Mutating a minibinder against ferritin

The target is ferritin from unclassified Elusimicrobiota.

Target sequence: MLDKKLEKALGEQVVKEFYSAYLYLAMAGWFEEQVLPGLAKWMRTQAQEEGCHALMFFNYLCEKGVQPVLGAIDAPPAKFKSVTEVFRQVVEHERAVTASIHKIADLAVELRDHATKQALEWFIAEQVEEEASAEAMLRQAQRLEGDKALFLLDKEAGTRVFTLPAPLTGKI

Starting binder sequence: SLQKMIKRSAKNIKKHIKNGKFSDKDKAELYSLIKQFQAVPESDQERAWWLIVDIFFVLIKGAND

This is the structural model for those sequences.
């Protein structure tokens, strides 16, 4: 039986993960408008991964016998000042997601919910990689903003490919 | 495998729809999307993810309208 505080926090996390997908799709749309199709693809791939994260939390709740409460989702920003600003917002957003996941993990420990703590360990490790990836892109954007070499970043970003997360191909 | 994920997820989504308060229009749309999702071949991970996105948009909209 899942504690009601964890039910609520995990349900909110489903929507937060899906908001991440929504945000990254908006950023991808903006990159298309800037004629940066490689960066657009990079961001669409990120949105794909966030959609999978939402599904992972959703499946966990359902399999714990919980009906997830899926609250409303905000509209993401539609305009950005620069490539650097986009990635600054990505870093800030990923840090907020990490904090949210860490709060749920702390609550699971407090409540001695070993199954929920175990389920969250994958996400804790994933967020280390998400933050590192976002920070690397931010540093590249900062170096290349306004430079013709931005085309090289765009082409490199376009080589990104989507793969399903390992927990979705098996048990979470 | 993709097929294992699809089977697991489709089962959970169908249960959620049954237990929720969705309009007949939203249920019809969701079941159509789930049918497409269940038909995705192992080789087409991208199609599966787009269907997940579409399903979540309808689930969230339907839950809040």
């Amino acid at each position: 039986m899942l504690d009601k505080k964890l039910e609520k926090a995990l349900g909110e996390q489903v929507v937060k993960e899906f908001y991440s997908a929504y945000l990254y799709l908006a950023m991808a749309g903006w990159f298309e408008e800037q004629v940066l199709p490689g960066l657009a693809k990079w961001m669409r791939t990120q949105a794909q991964e966030e959609g999978c994260h939402a599904l992972m939390f959703f499946n966990y709740l359902c399999e714990k016998g919980v009906q997830p409460v899926l609250g409303a989702i905000d509209a993401p920003p539609a305009k950005f000042k620069s490539v650097t600003e986009v990635f600054r917002q990505v870093v800030e957003h990923e840090r907020a997601v990490t904090a949210s996941i860490h709060k749920i993990a702390d609550l699971a420990v407090e409540l001695r919910d070993h199954a929920t703590k175990q389920a969250l360990e994958w996400f804790i490790a994933e967020q280390v990689e998400e933050e590192a990836s976002a920070e690397a892109m931010l540093r590249q954007a900062q170096r290349l903003e306004g430079d013709k070499a931005l085309f090289l970043l765009d082409k490199e970003a376009g080589t990104r490919v989507f793969t399903l997360p390992a927990p979705l191909t098996g048990k979470i | 495998s993709l097929q294992k994920m699809i089977k697991r997820s489709a089962k959970n989504i169908k249960k959620h729809i049954k237990n929720g308060k969705f309009s007949d229009k939203d249920k019809a749309e969701l079941y159509s999307l789930i049918k497409q999702f269940q038909a995705v071949p192992e080789s087409d991970q991208e199609r599966a993810w787009w269907l997940i996105v579409d399903i979540f948009f309808v689930l969230i909209k339907g839950a809040n309208d």

All structures and outcomes here are computed from models of the binding interface, not measured.

When the binder mutation Ile60→Phe is applied, binding should weaken. The ring keeps isoleucine's contacts with target Phe18 and Leu70 and adds Val15, but binder Asn64 loses its hydrogen bonds to the backbone of target Leu70 and Gly71. The extra bulk may dislodge that neighbour.

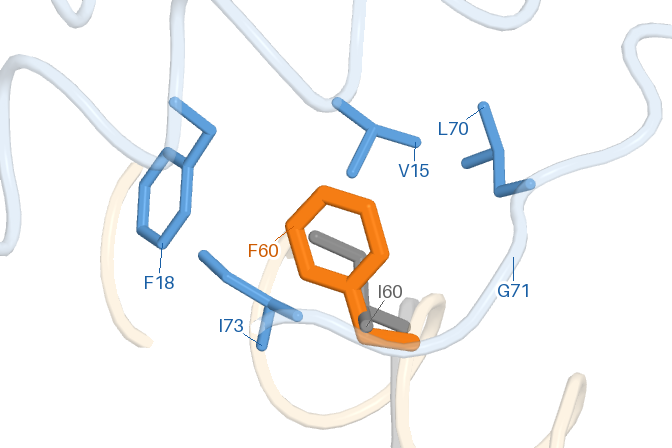
Ile60→Phe, with the old side chain gray, the new one orange, and target residues including Val15, Phe18 and Leu70 blue. Only one of the repeated predictions is pictured each time, with dashes for its possible hydrogen bonds; a bond that most other predictions lack is treated as absent in the text.

For the His16→Phe variant, the predicted verdict is a greatly improved binder. Phenylalanine gives up histidine's side-chain hydrogen bond to target Gln67, keeps the backbone one, and still lies against Phe58, Gln67 and Pro68. It also reaches target Leu70, suggesting that this largely hydrophobic patch prefers a nonpolar ring. The mutation is carried forward.

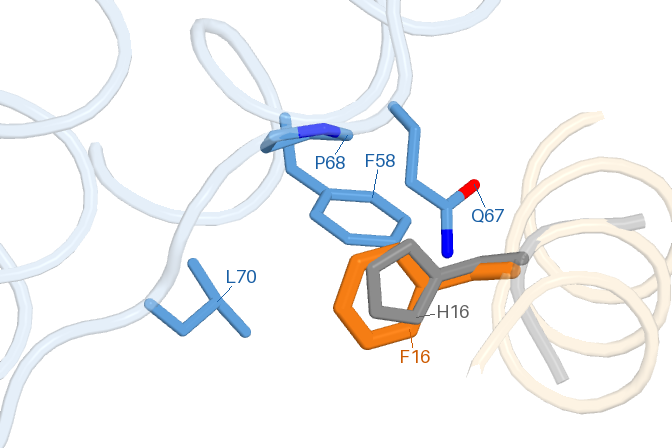
His16→Phe beside target Phe58, Gln67, Pro68 and Leu70.

Against the best design so far, Arg8→Lys likely loses on predicted binding. Lysine retains the salt bridge to target Glu63, but not arginine's close fit against it or its hydrogen bond to the target Pro167 backbone. Binder Asn12 also loses its bond to Glu63. Positive charge alone seems insufficient.

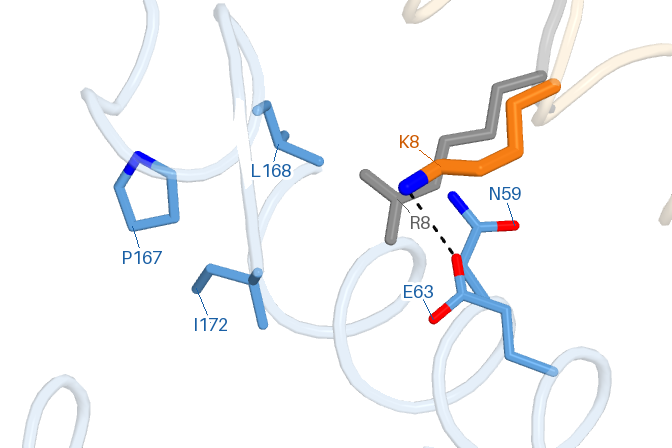
Arg8→Lys near target Glu63 and Pro167.

As for Ile52→Tyr, the design is expected to bind far worse. Isoleucine rests against target Leu55, whereas tyrosine lies over Gly51 and hydrogen bonds to the backbone of target Gly51 and Cys52. The contacts of binder Trp49 shift too, so the long ring may crowd this stretch.

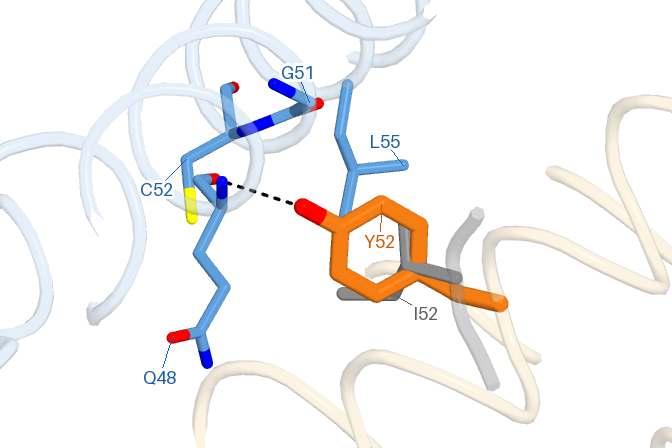
Ile52→Tyr with target Gly51, Cys52 and Leu55.

Next is Ser1→Asn, which makes little difference to predicted binding. Either residue only grazes target Thr169, so this terminal side chain probably matters little. Serine stays.

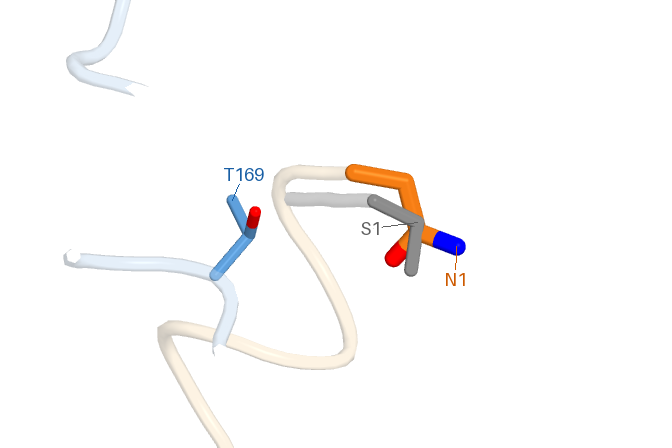
Ser1→Asn next to target Thr169.

As a result of Leu2→Ile + Asn19→Asp, predicted affinity decreases. Before and after, position 2 only brushes target Leu164, and position 19 target Gln67. Binder Trp49 loses touch with target Leu168, but the contacts offer no clear explanation, and neither mutation can be singled out.

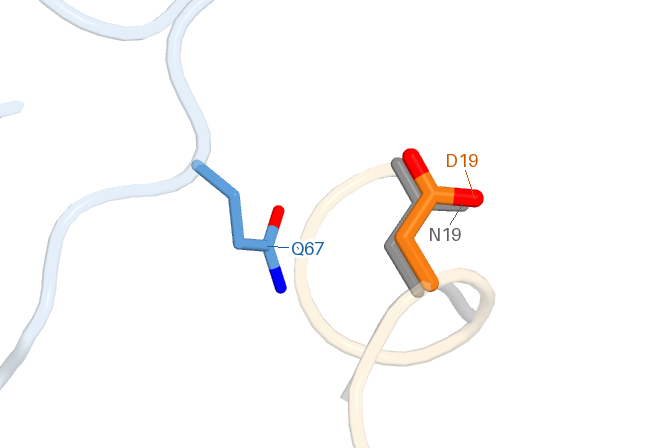
Asn19→Asp beside target Gln67.

With Ser9→Val applied, binding should weaken sharply. Serine sits against target Leu55 and hydrogen bonds to Asn59; with valine, the binder cannot be placed reliably. The branched side chain has no hydroxyl for that bond and may be too wide for the site.

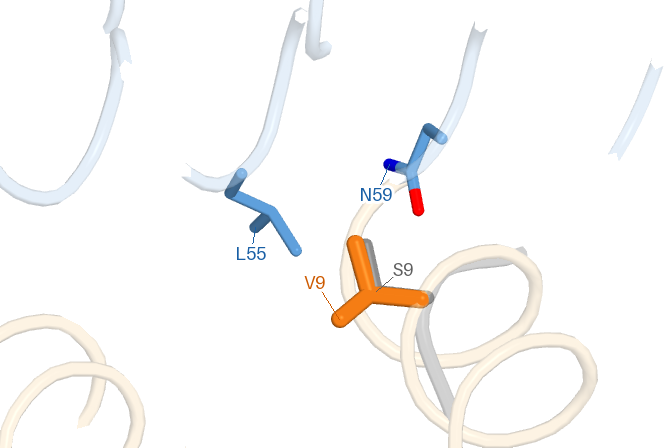
Ser9→Val laid onto the earlier design's pose, with target Leu55 and Asn59.

The computed verdict on Leu2→Lys is a severely impaired binder, with no dependable binding geometry. Leucine makes only marginal contact with target Leu164, so the contacts do not explain a loss this large.

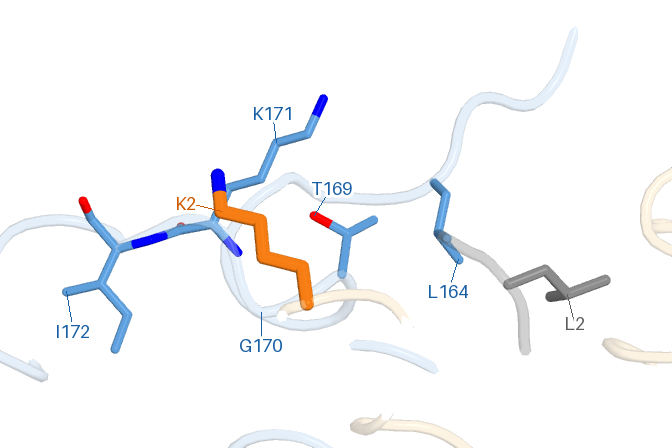
Lys2 of the Leu2→Lys variant laid onto the earlier design's pose, near target Leu164 and Thr169.

Compared with the best design so far, Asn64→Phe is predicted to lose heavily. The ring still touches target Gly71 and Ala72 but cannot make asparagine's hydrogen bonds to the backbone of Leu70 and Ala72. Binder Trp49 also changes partners. The exposed backbone of this target loop appears to need a polar side chain.

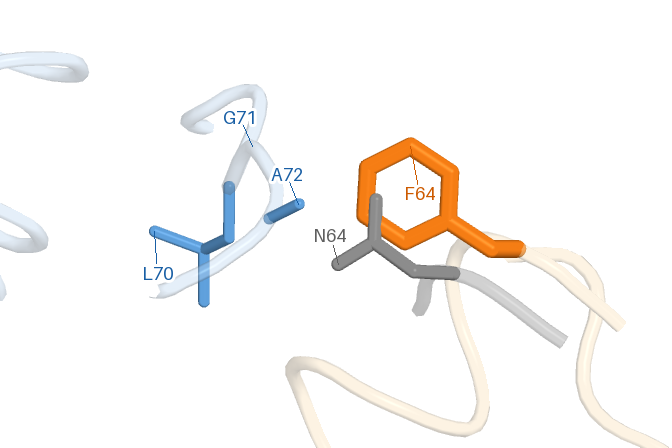
Asn64→Phe against target Leu70, Gly71 and Ala72.

As for Arg8→Phe, the modelled binder ends up binding far worse, and its placement is uncertain. Phenylalanine can supply neither the salt bridge to target Glu63 nor the hydrogen bond to Pro167, which plausibly contributes.

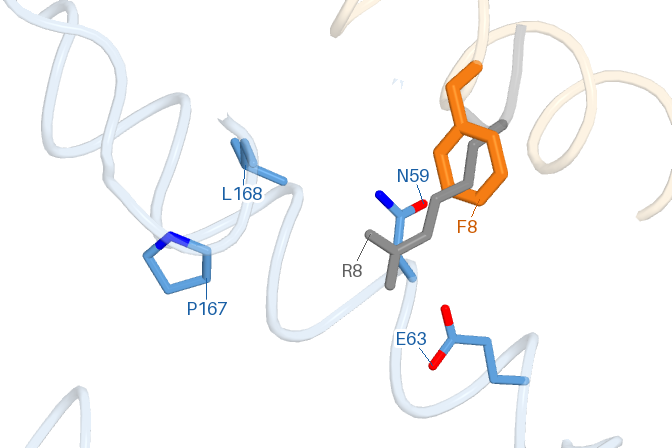
Arg8→Phe near target Asn59, Glu63 and Pro167.

Turning to Arg8→Tyr, it hurts predicted binding. Tyrosine leans on target Asn59 and Lys171 in place of arginine's links to Glu63 and Pro167, and binder Asn12 again loses its bond to Glu63. Together, the replacements suggest that this site favors arginine's combination of charge, reach and hydrogen bonding.

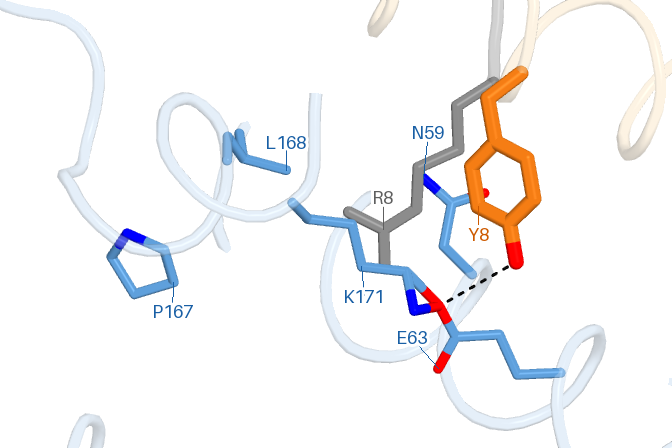
Arg8→Tyr among target Asn59, Glu63 and Lys171.

Following Ser9→Phe, computed affinity falls steeply. No trustworthy arrangement emerges to replace serine's contacts with target Leu55 and Asn59. As with valine, the likely problem is a larger, nonpolar group in a snug hydrogen-bonding site.

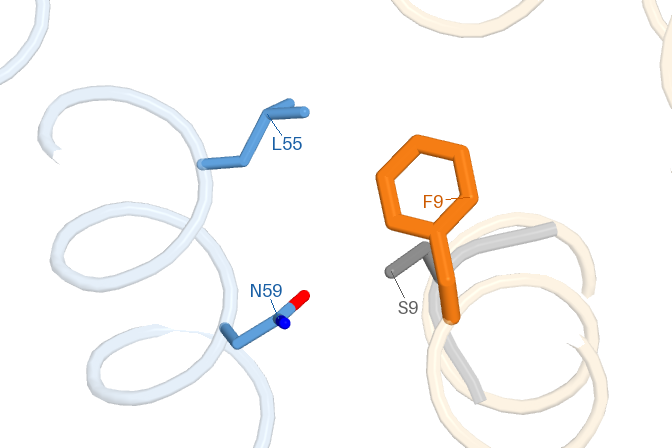
Ser9→Phe beside target Leu55 and Asn59.

When Phe57→Asp + Asn64→Ala is applied, binding should weaken greatly. Aspartate trades the ring's contacts with target Phe18 and Tyr22 for a hydrogen bond to Tyr22, putting a charge beside an aromatic surface. Alanine loses the bonds to the backbone of target Leu70 and Ala72 and only skims Leu70. Either could be costly, and this design does not separate them.

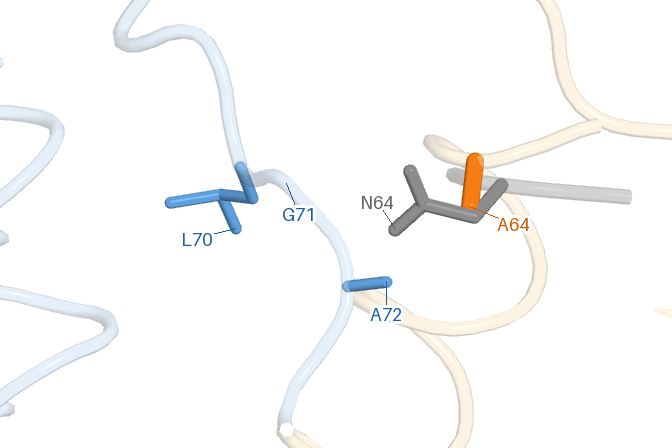
Asn64→Ala with target Leu70, Gly71 and Ala72.

For Lys4→Glu + Val53→Ile, the predicted verdict is an improved binder. Position 4 stays peripheral, with lysine grazing target Thr169 and Gly170 and glutamate only Thr169. Position 53 meets target Phe18 either way. Isoleucine may fill that space better, or glutamate may suit the binder's lysine-rich first helix, but the contacts do not settle it. Both mutations are carried forward.

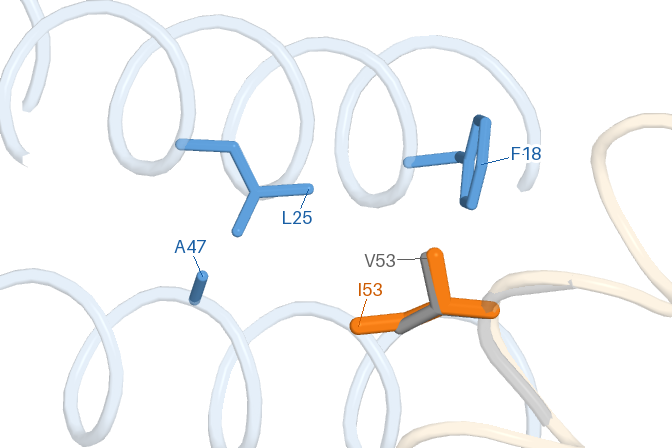
Val53→Ile facing target Phe18, Leu25 and Ala47.

Against the best design so far, Ile53→Leu likely ties on predicted binding. Both side chains lie against target Phe18, which seems to accept either hydrophobic shape. Isoleucine stays.

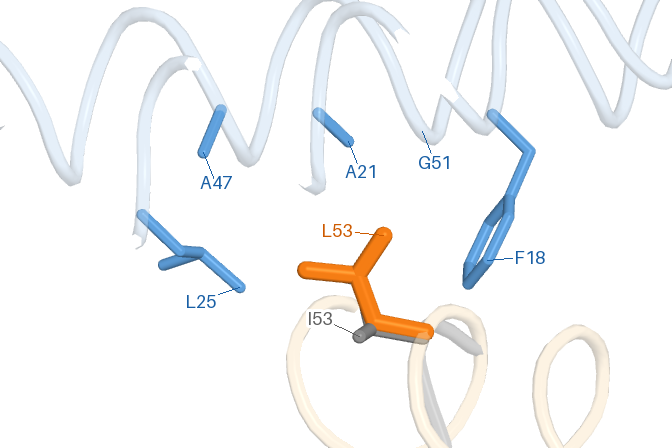
Ile53→Leu near target Phe18, Ala21, Leu25 and Ala47.

As for Met5→Tyr, the design is expected to bind about as well as before. Tyrosine keeps methionine's contact with target Leu168, adds Leu55 and hydrogen bonds to Asn59. Meanwhile binder Arg8 loses its close fit to target Glu63 and its bond to Pro167, so gains and losses may cancel. Methionine stays.

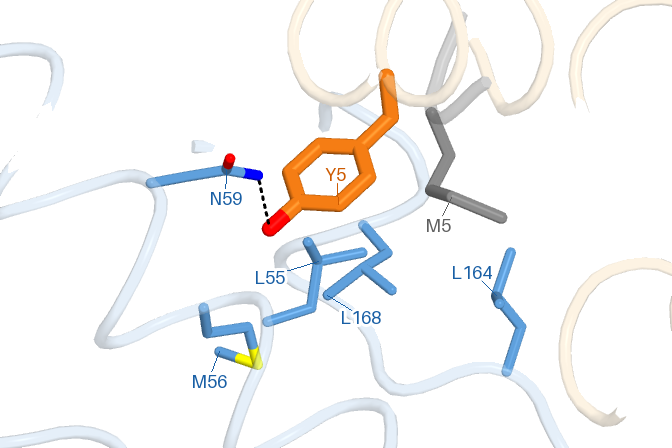
Met5→Tyr among target Leu55, Asn59 and Leu168.

Next is Ile13→Ala, which badly hurts predicted binding. Isoleucine presses against target Phe58, and with alanine the model finds no convincing complex. A methyl group is probably too short to cover that ring.

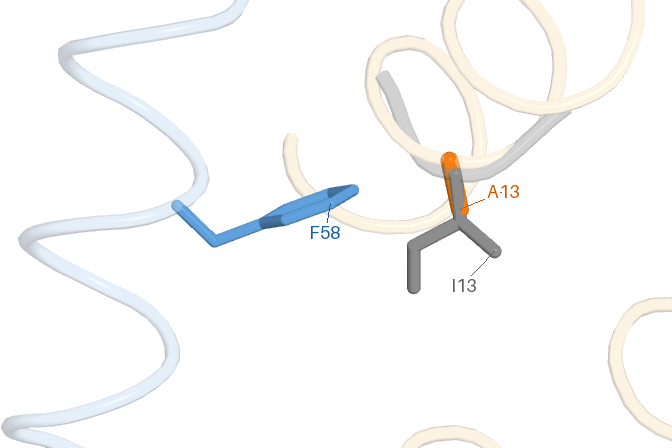
Ile13→Ala opposite target Phe58.

As a result of Trp49→Ala, predicted affinity increases greatly. Tryptophan touches target Gln48, Cys52, Phe162, Leu164 and Leu168, while alanine keeps only Gln48 and Phe162. Binder Arg8 also loses its bond to target Pro167. However, binder Gln45 now meets target Phe162 and hydrogen bonds to the Leu164 backbone, and binder Ile52 reaches target Gly51. Removing the bulky ring may let the third helix settle more closely. The mutation is carried forward.

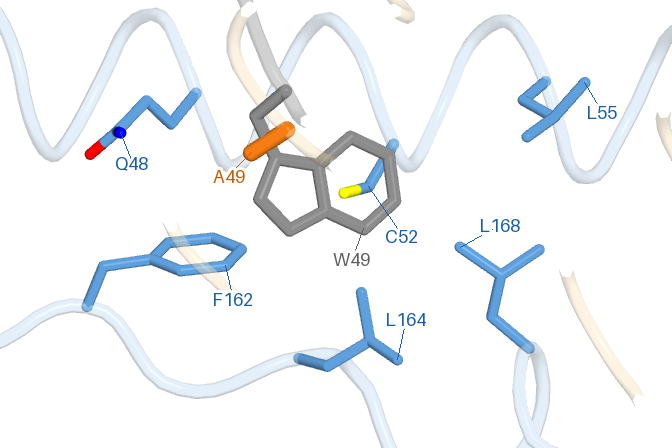
Trp49→Ala with target Gln48, Cys52, Phe162, Leu164 and Leu168.

With Lys15→Tyr applied, binding should stay about the same. Both residues make only glancing contact with target Gln67, so the ring seems to find nothing useful to cover. Lysine stays.

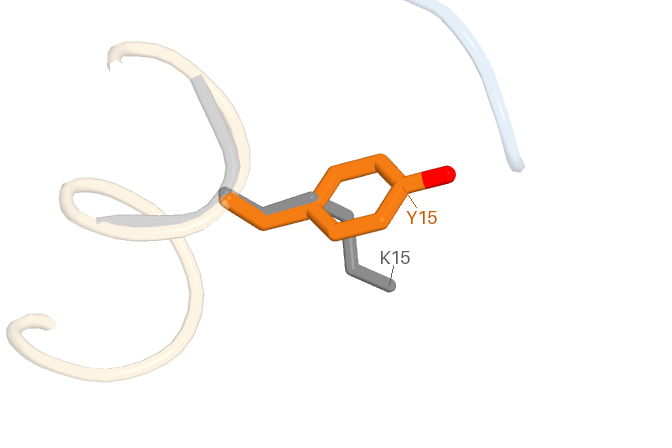
Lys15→Tyr, with no target residue close enough to be drawn.

The best design overall carries Lys4→Glu + His16→Phe + Trp49→Ala + Val53→Ile. It is predicted to bind far better than the start, and its interface is modelled with confidence.

Final binder sequence: SLQEMIKRSAKNIKKFIKNGKFSDKDKAELYSLIKQFQAVPESDQERAAWLIIDIFFVLIKGAND

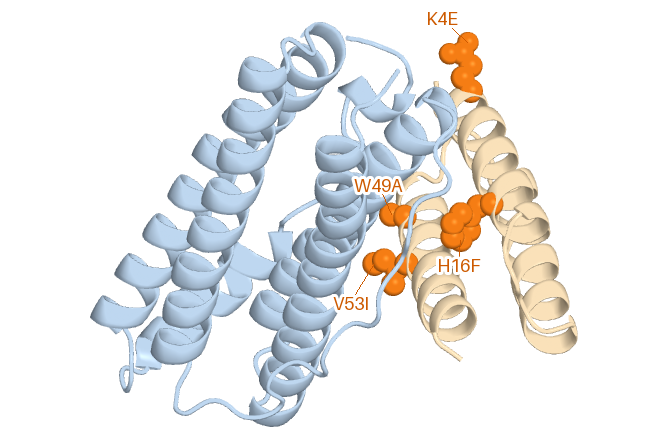
The final complex, with the target pale blue, the binder pale orange and the side chains that differ from the start as orange spheres.

Against this target, the predictions favor hydrophobic cover over its Phe18, Leu55, Phe58 and Leu70. The binder's first helix supplies Ile13, which seems to need its bulk, and a nonpolar ring at position 16. The third helix supplies aliphatic side chains at 52, 53 and 60, with isoleucine and leucine about equal at 53. Binder Phe56 and Phe57 complete this surface, although neither is tested alone.

Around that core, the predictions favor specific polar residues on the binder: Arg8 for target Glu63, a small Ser9 for target Asn59, and Asn64 for the backbone of target Leu70 and Ala72. Binder Asn12, never mutated, bridges target Asn59 and Glu63. Position 49 does much better with alanine than with tryptophan, so touching more of the target is not always an advantage. Positions 1, 5 and 15 tolerate the substitutions tried.

The predictions argue against aromatic rings at binder positions 52, 60 and 64, larger nonpolar residues at 9, lysine or a ring at 8, alanine at 13, and lysine at 2. They also disfavor the pairs Leu2→Ile + Asn19→Asp and Phe57→Asp + Asn64→Ala.